# Design review: a minibinder against a Cecembia lonarensis AraC/XylS-type protein

The starting design was a 93-residue helical minibinder that could not be placed reliably on its target, an HTH araC/xylS-type domain-containing protein from Cecembia lonarensis. However plausible, the structures and binding effects described here were computed, not measured.

Target sequence: MVSPIVMDYLDFNQRRIAHIHRLLFLEKKYLDPDFDLASLSAELGVKVEQLEGLIFSIYRKSFVGLIRQLRVEALFNAIPLQQPIADKETFAKQFGFESFEEMEENYYIEMNQAFPKF

Starting binder sequence: MSLPEEAEEVIEELEKKEGGSSSEAVPYIKALAKFSKDNELAREMLEIILEILKEILKGKGKFGFRFFLRALYSFIQAVVETFAKLEEKKEEE

Predicted starting complex, target first:
């Protein structure tokens, strides 16, 4: 968050929401394949169970579902701009997936369509 | 571009994407913009909120921008309510 003074005026939950929004939308931490619930829990100083509940209350999704959606959205936005994929594994990691196979599976889940062949 | 002009551009884009029914976010953005004229903290928060909204509005995916806007509504509302309370307290003094 930009200003510590503004953070002091927000209540406990609003401070956590602000921190989550910064990590997801400004820093785009979901593009890191190592970003997971445990690391977010540690950064926010809340227990994993409480974090999962907070995420559901904000986004109406599990953490895994939220991160999948964000990663697939980034992938979808990049497809029209990409030339043929030379290194599939490096390409998949660019969007936070551990492998090209994982990327294709997550794309299918979110888009209800197979990932396009290039 | 000034912050008020930037806010107006974001509002116009929200109204286009929601088909002119953008009642959930636009009133809060407008209220925060009014607070930002005389309050440096409100201006800083508006800058952050506009930056986030611009990133969300770039999205081309099937899910659209509404999923991400909903995630921001309670945060934007809480920020606006905080500054509204500060303005009420200032007037009482």
């Amino acid at each position: 968050m930009v200003s510590p003074i503004v953070m002091d005026y927000l209540d406990f939950n609003q401070r956590r929401i602000a921190h989550i929004h910064r990590l997801l939308f400004l820093e785009k931490k979901y593009l890191d394949p190592d970003f997971d619930l445990a690391s977010l829990s540690a950064e926010l100083g809340v227990k994993v169970e409480q974090l999962e509940g907070l995420i559901f209350s904000i986004y109406r999704k599990s953490f895994v579902g939220l991160i999948r959606q964000l990663r697939v959205e980034a992938l979808f936005n990049a497809i029209p701009l990409q030339q043929p994929i030379a290194d599939k594994e490096t390409f998949a990691k660019q969007f936070g997936f551990e492998s090209f196979e994982e990327m294709e599976e997550n794309y299918y889940i979110e888009m209800n369509q197979a990932f396009p062949k290039f | 571009m000034s912050l008020p002009e930037e806010a107006e551009e974001v509002i116009e884009e929200l109204e286009k994407k929601e088909g002119g029914s953008s009642s959930e976010a636009v009133p809060y953005i407008k209220a925060l913009a009014k607070f930002s004229k005389d309050n440096e903290l409100a201006r800083e928060m508006l800058e952050i909120i506009l930056e986030i909204l611009k990133e969300i509005l770039k999205g081309k995916g099937k899910f659209g921008f509404r999923f991400f806007l909903r995630a921001l509504y309670s945060f934007i509302q809480a920020v606006v309510e905080t500054f509204a309370k500060l303005e009420e307290k200032k007037e009482e003094e």

Each design was made from, and compared with, the best one so far, called the parent sequence.

## Binder helices 3 and 4

Applied to the starting binder, p.Ala71His with p.Leu72Ile was predicted to be roughly neutral for binding. On helix 4, His71 rested against target Tyr59, while Ile72 only grazed target His21 and Phe25. Neither mutation was kept.

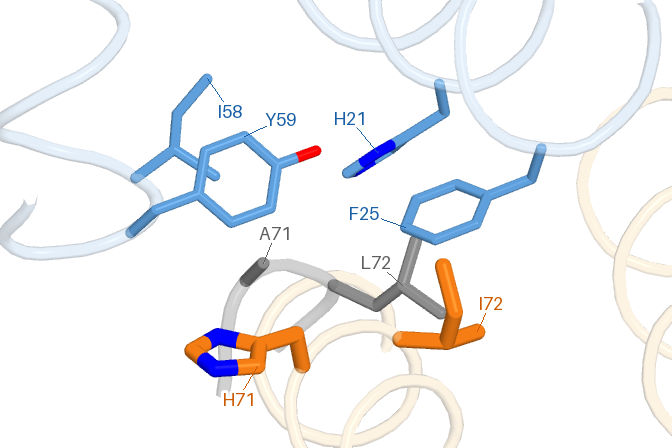
p.Ala71His and p.Leu72Ile near target His21, Phe25 and Tyr59, with old side chains gray, new ones orange and target residues blue. Here and below, any dashes link polar atoms that lie close in one sampled model; a bond that most other predictions lack is treated as absent in the text.

The variant carrying p.Leu41Glu and p.Leu86Val was modelled as binding far more strongly than the parent sequence. Glu41, on helix 3, lay against target Tyr9 and Leu10, hydrogen-bonded to the Tyr9 backbone and formed a salt bridge with target Arg15. Val86, on helix 4, also met Tyr9. Polar bonds unavailable to leucine may have settled the binder's orientation, although neither mutation was tested alone. Both were carried forward.

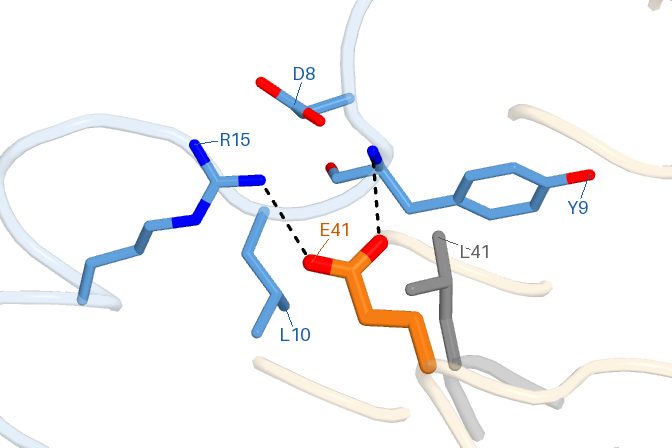
p.Leu41Glu beside target Asp8, Tyr9, Leu10 and Arg15, with the old binder superimposed on the new pose.

With p.Ile56Trp, the binder was expected to bind far less tightly. Ile56, on helix 3, had leaned on target Phe25, and the variant had no dependable placement. The indole may have been too bulky for that space.

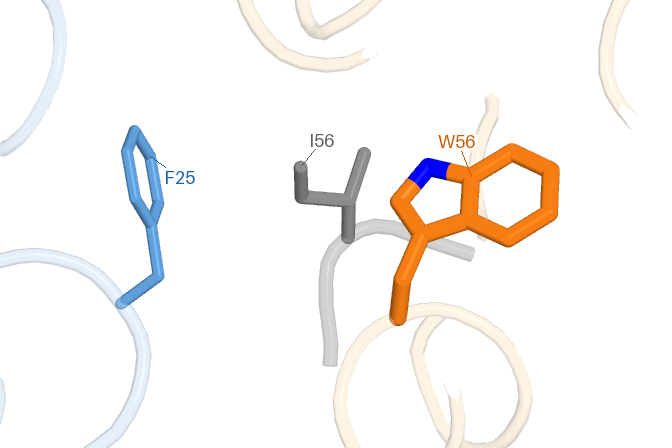
p.Ile56Trp beside target Phe25.

On helix 4, p.Phe63Lys was predicted to benefit binding. Phe63 had contacted target Gln69, Glu110 and Met111, whereas Lys63 hydrogen-bonded to the Glu110 backbone. A flexible, positively charged donor plausibly suited this acidic neighborhood better than a ring did. This design became the parent sequence.

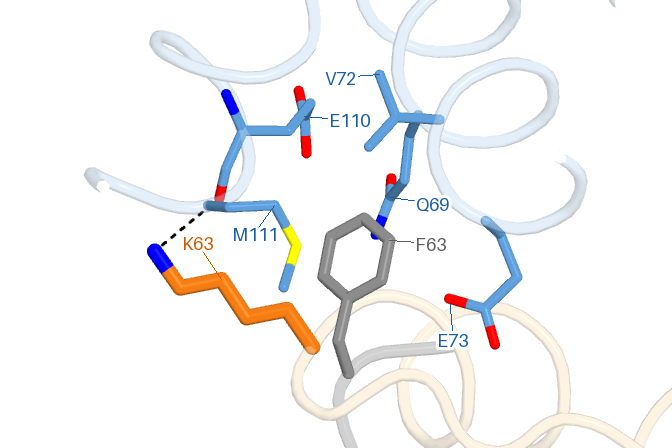
p.Phe63Lys among target Gln69, Glu73, Glu110 and Met111.

For the p.Glu55Pro variant, computed binding was far weaker than for the parent sequence. Glu55 had formed a salt bridge with target Lys28, and no reliable complex remained. Proline removed the charge and, lacking a backbone amide hydrogen, probably disturbed helix 3 as well.

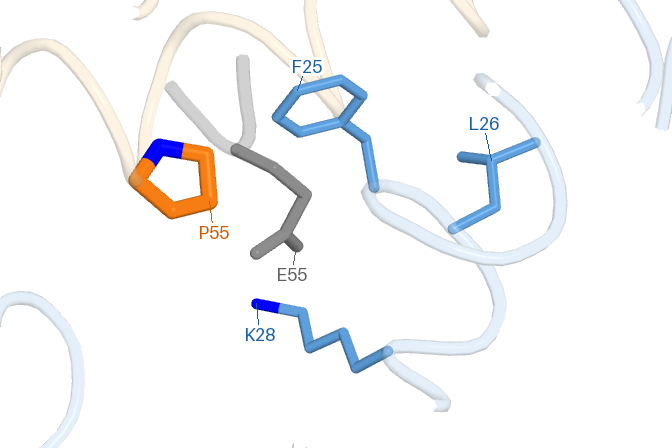
p.Glu55Pro near target Phe25, Leu26 and Lys28.

## The connecting loop and the face against target His21 and Phe25

With p.Lys60His, the binder was expected to bind less tightly. Loop residue Lys60 had lain against target Phe76, its backbone hydrogen-bonded to target Asn77. His60 bonded to target Glu73 instead, and binder Lys63 lost its bond to target Glu110. The new interaction apparently did not repay those losses.

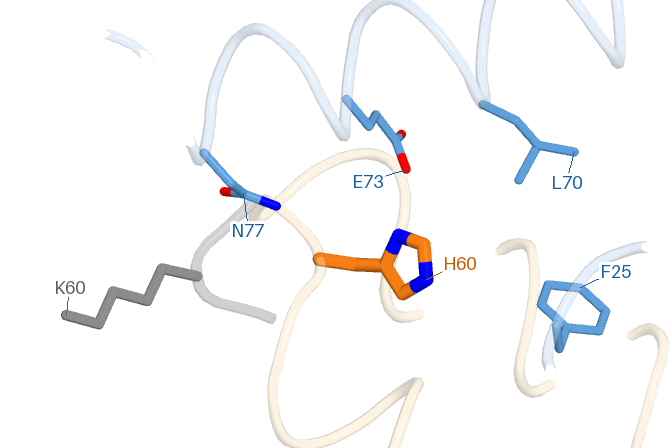
p.Lys60His near target Glu73 and Asn77, with the old binder superimposed on the new pose.

Applied to helix 4, p.Leu72Met was predicted to be highly detrimental to binding. Met72 made fuller contact with target His21, which Leu72 had only brushed. However, hydrogen bonds from binder Lys63 to target Glu110 and from binder Thr82 to target Gln14 disappeared, suggesting that the longer side chain shifted the helix.

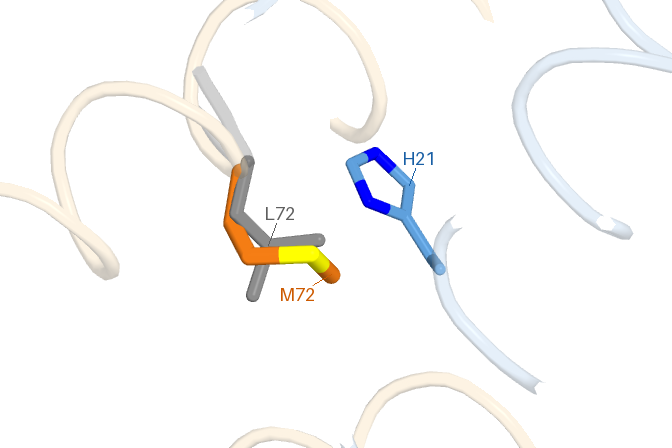
p.Leu72Met beside target His21.

The design combining p.Ile56Trp and p.Phe68Ser was modelled as binding far less strongly than the parent sequence, and its position was uncertain. Both original residues had touched target Phe25, with Phe68 also reaching target Leu66, Gln69 and Leu70. Serine could hardly cover that largely nonpolar patch, but the tryptophan had already been damaging alone, so serine's share was unknown.

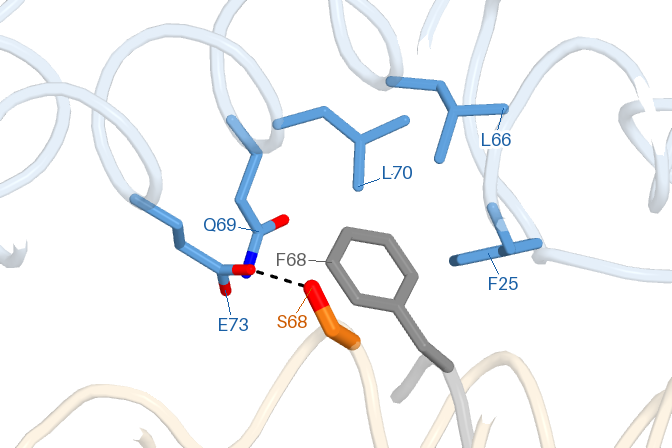
p.Phe68Ser facing target Phe25, Leu66, Gln69 and Leu70.

With p.Phe75Tyr, looser binding was expected. On helix 4, Tyr75 retained the ring's contacts with target Gln14, Ile17, Ala18 and His21 and added a hydrogen bond to the Gln14 backbone. These contacts did not explain the decline, though the cost of burying a hydroxyl was one possibility.

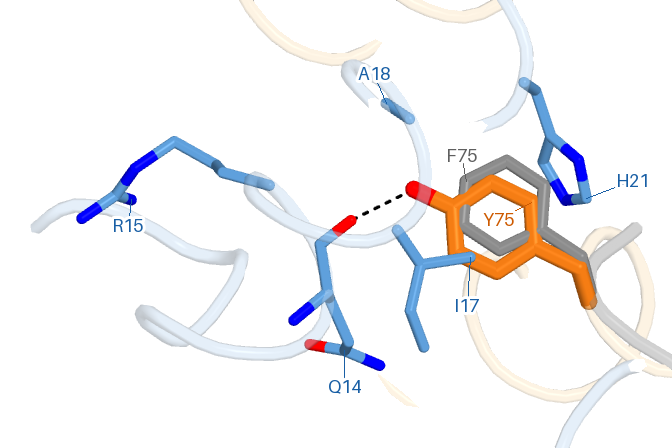
p.Phe75Tyr against target Gln14, Ile17, Ala18 and His21.

## The target's N-terminal segment

Together, p.Glu44Lys and p.Ala78Val were predicted to harm binding greatly. Glu44, on helix 3, had touched target Met1, while Lys44 found no steady partner. On helix 4, Val78 pressed against target Gln14 in place of Ala78's backbone hydrogen bond. Binder Glu41, Ala71 and Phe75 also lost their packing against target Tyr9, Ile58 and Gln14, respectively. The charge reversal, the branched valine or both could have been responsible.

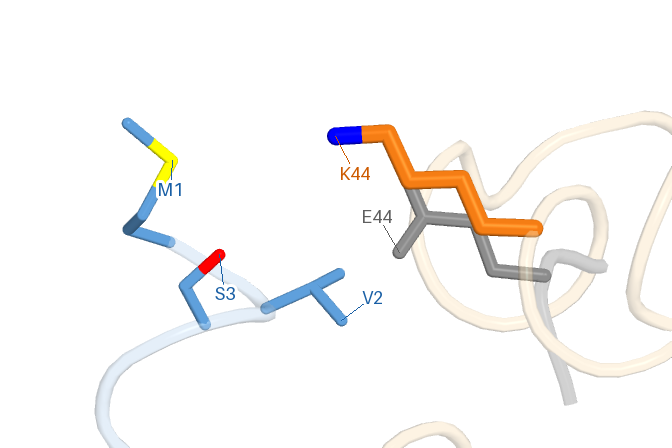
p.Glu44Lys near target Met1, Val2 and Ser3.

For the variant with p.Phe75Tyr and p.Val79Phe, computed binding fell far below that of the parent sequence. Phe75 had covered the target helix around Ala18, and Val79 had met target Leu10, but the variant could not be positioned reliably. The drop exceeded that for Tyr75 alone, suggesting that the ring at binder position 79 added crowding.

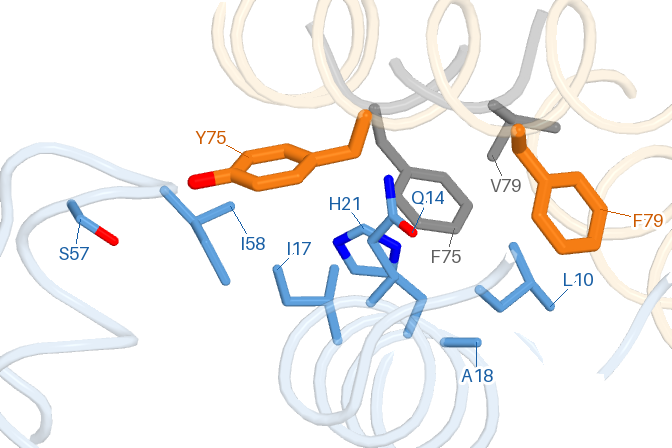
p.Phe75Tyr and p.Val79Phe near target Leu10, Gln14, Ile17, Ala18 and His21.

With p.Glu44Arg and p.Val79Phe, the binder was expected to bind much less tightly. The original residues had contacted target Met1 and Leu10, respectively, and no convincing arrangement survived their replacement. A positive residue at 44 and a ring at 79 had each now appeared in two unfavorable designs, though never in isolation.

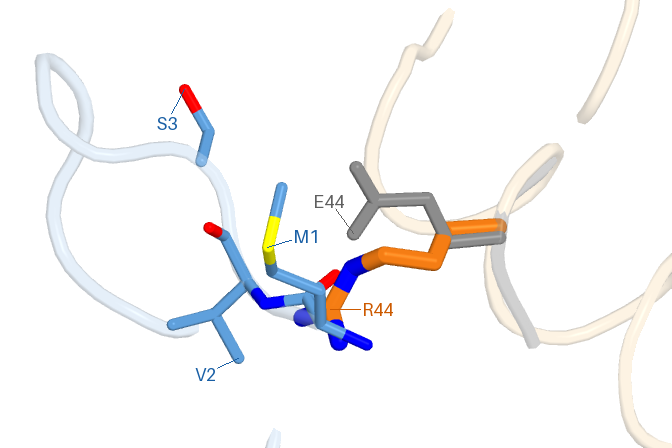
p.Glu44Arg near target Met1, Val2 and Ser3, with the variant superimposed on the earlier design's pose.

## The central helical surface and its rims

The pairing of p.Ile52Arg and p.Phe68Tyr was predicted to be severely detrimental to binding, leaving no well-defined complex. Ile52, on helix 3, had nestled against target His21, Phe25 and Leu26, and Phe68 had shared Phe25 from helix 4. Both mutations brought polar groups to a mostly hydrophobic surface, a likely but unproven cause.

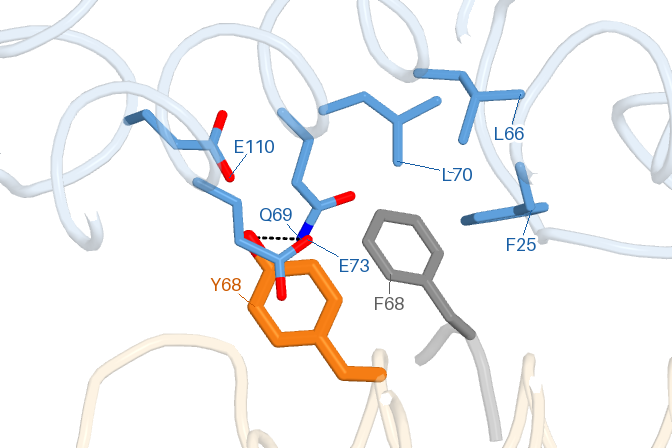
p.Phe68Tyr facing target Phe25, Leu66, Gln69 and Leu70.

The p.Glu55Asp variant was modelled as binding far more weakly than the parent sequence, although the salt bridge to target Lys28 persisted. Binder Glu41 regained a bridge to target Arg15 that the parent sequence lacked, and binder Met45 reached target Leu10. Meanwhile, binder Glu41 and Ile56 stopped packing against target Tyr9 and Phe25, respectively. The shorter acid may have pulled helix 3 out of position to keep its partner.

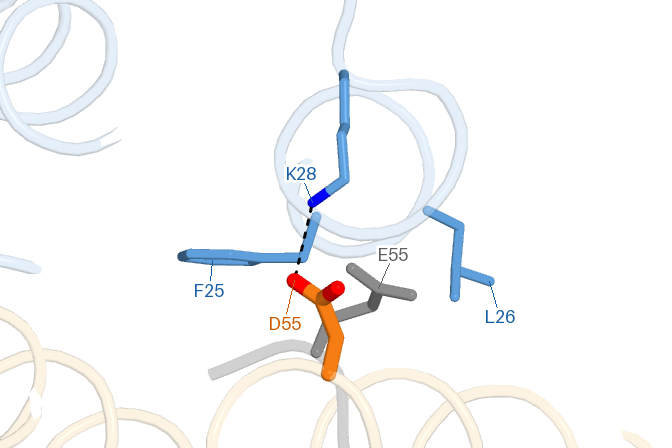
p.Glu55Asp near target Phe25, Leu26 and Lys28.

With p.Lys63Ile and p.Ala78Asn, much looser binding was expected. Ile63 exchanged the hydrogen bond to target Glu110 for contacts with target Val72, Glu73, Phe76 and Met111. Asn78 only skimmed target Gln14, to which Ala78's backbone had bonded, and binder Thr82 left target Leu10. The added nonpolar contact seemed unable to offset these losses along helix 4.

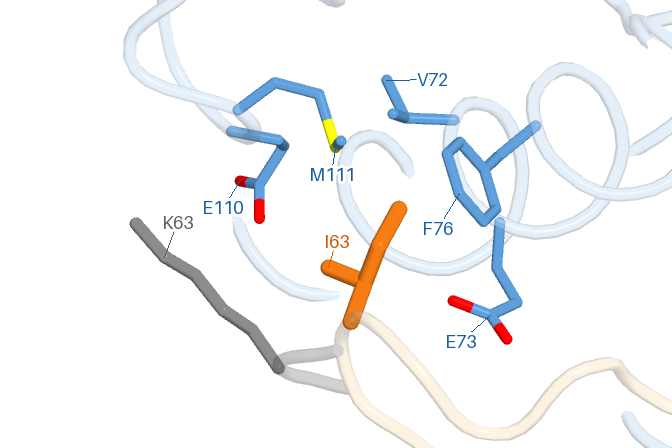
p.Lys63Ile among target Val72, Glu73, Phe76, Glu110 and Met111.

Applied together, p.Glu44Gln and p.Leu72Lys were predicted to impair binding sharply. Glu44 had touched target Met1 and Leu72 had lightly met target His21, but the variant lacked a trustworthy placement. Burying lysine's charge may have been costly, although removing the acid at 44 could also have mattered.

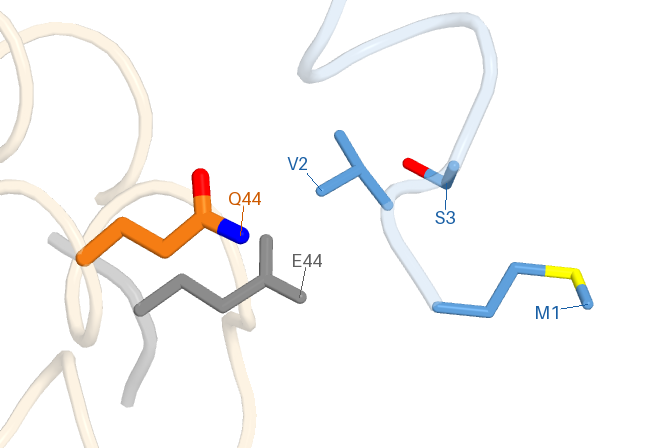
p.Glu44Gln near target Met1, Val2 and Ser3.

For the design with p.Glu51Phe and p.Gly59Lys, computed binding was much weaker than for the parent sequence, with no settled orientation. Glu51, on helix 3, had rested on target Leu26, while loop residue Gly59 had grazed target Glu73 and Asn77. Those contacts offered little explanation, though the loop may have needed glycine's backbone freedom.

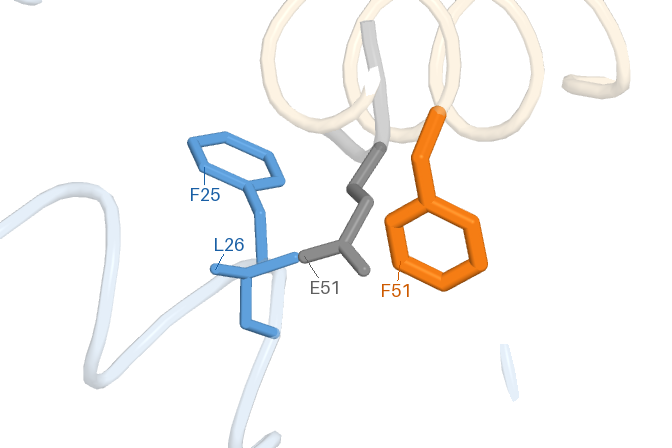
p.Glu51Phe beside target Phe25 and Leu26.

With p.Ile48Leu and p.Gly64Phe, the binder was expected to bind far more tightly. On helix 3, Ile48 had only brushed target Met1, Arg22 and Leu26, whereas Leu48 sat against target Ala18 and Arg22. On helix 4, Gly64 had scarcely reached target Gln69 and Glu73. Phe64 covered both, along with target Val72, Phe76, Glu110 and Met111, apparently filling vacant space.

Binder Glu41 gained contact with target Asp8, a hydrogen bond to the target Leu10 backbone and the Arg15 salt bridge, while binder Ala71 and Phe75 released target Ile58 and Gln14. Neither mutation could be credited separately, and both were kept.

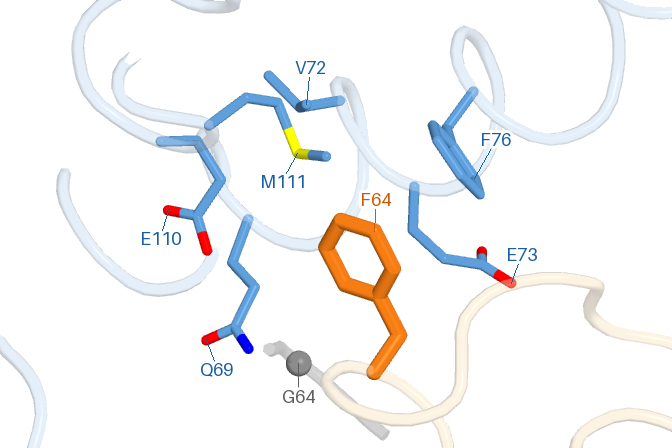
p.Gly64Phe among target Gln69, Val72, Glu73, Phe76, Glu110 and Met111.

## The whole interface

The best design carried p.Leu41Glu, p.Ile48Leu, p.Phe63Lys, p.Gly64Phe and p.Leu86Val. Its interface was modelled with confidence, and its predicted binding far exceeded that of the starting design.

Final binder sequence: MSLPEEAEEVIEELEKKEGGSSSEAVPYIKALAKFSKDNEEAREMLELILEILKEILKGKGKKFFRFFLRALYSFIQAVVETFAKVEEKKEEE

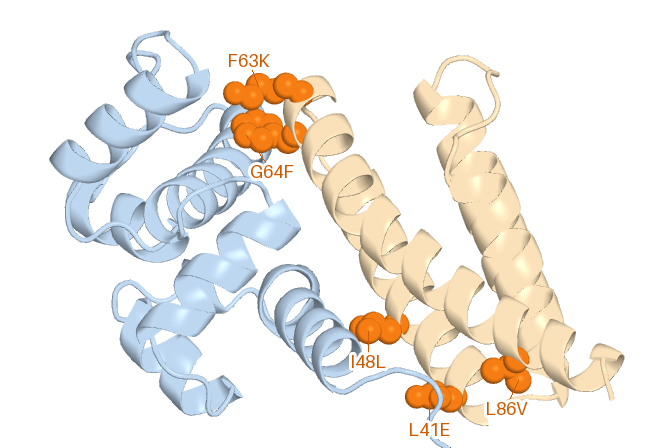
The final complex, with the target pale blue, the binder pale orange and side chains that differ from the start as orange spheres.

The predictions favored a broad hydrophobic face on binder helices 3 and 4. Aliphatic Leu48, Ile52 and Leu72 and aromatic Phe68 and Phe75 covered the target helix from Ile17 to Leu26. Binder Phe64 occupied the patch around target Val72 and Phe76, and binder Phe67 and Ala71 met target Tyr59. Binder Met45, Thr82, Phe83 and Val86 gathered around target Tyr9 and Leu10.

Around that face, they favored polar anchors: glutamate at 41 for the target's loop backbone and Arg15, despite nearby Asp8; glutamate rather than aspartate at 55 for target Lys28; and lysines at 60 and 63 for target Asn77 and Glu110.

They argued against proline at binder position 55, tryptophan at 56, histidine at 60, methionine at 72 and tyrosine at 75. Less directly, paired mutations cautioned against charge at 52 or 72, polar groups at 68, bulk at 78 or 79, and replacing Glu44, Glu51 or Gly59. A new local contact often accompanied weaker predicted binding when established hydrogen bonds were lost elsewhere.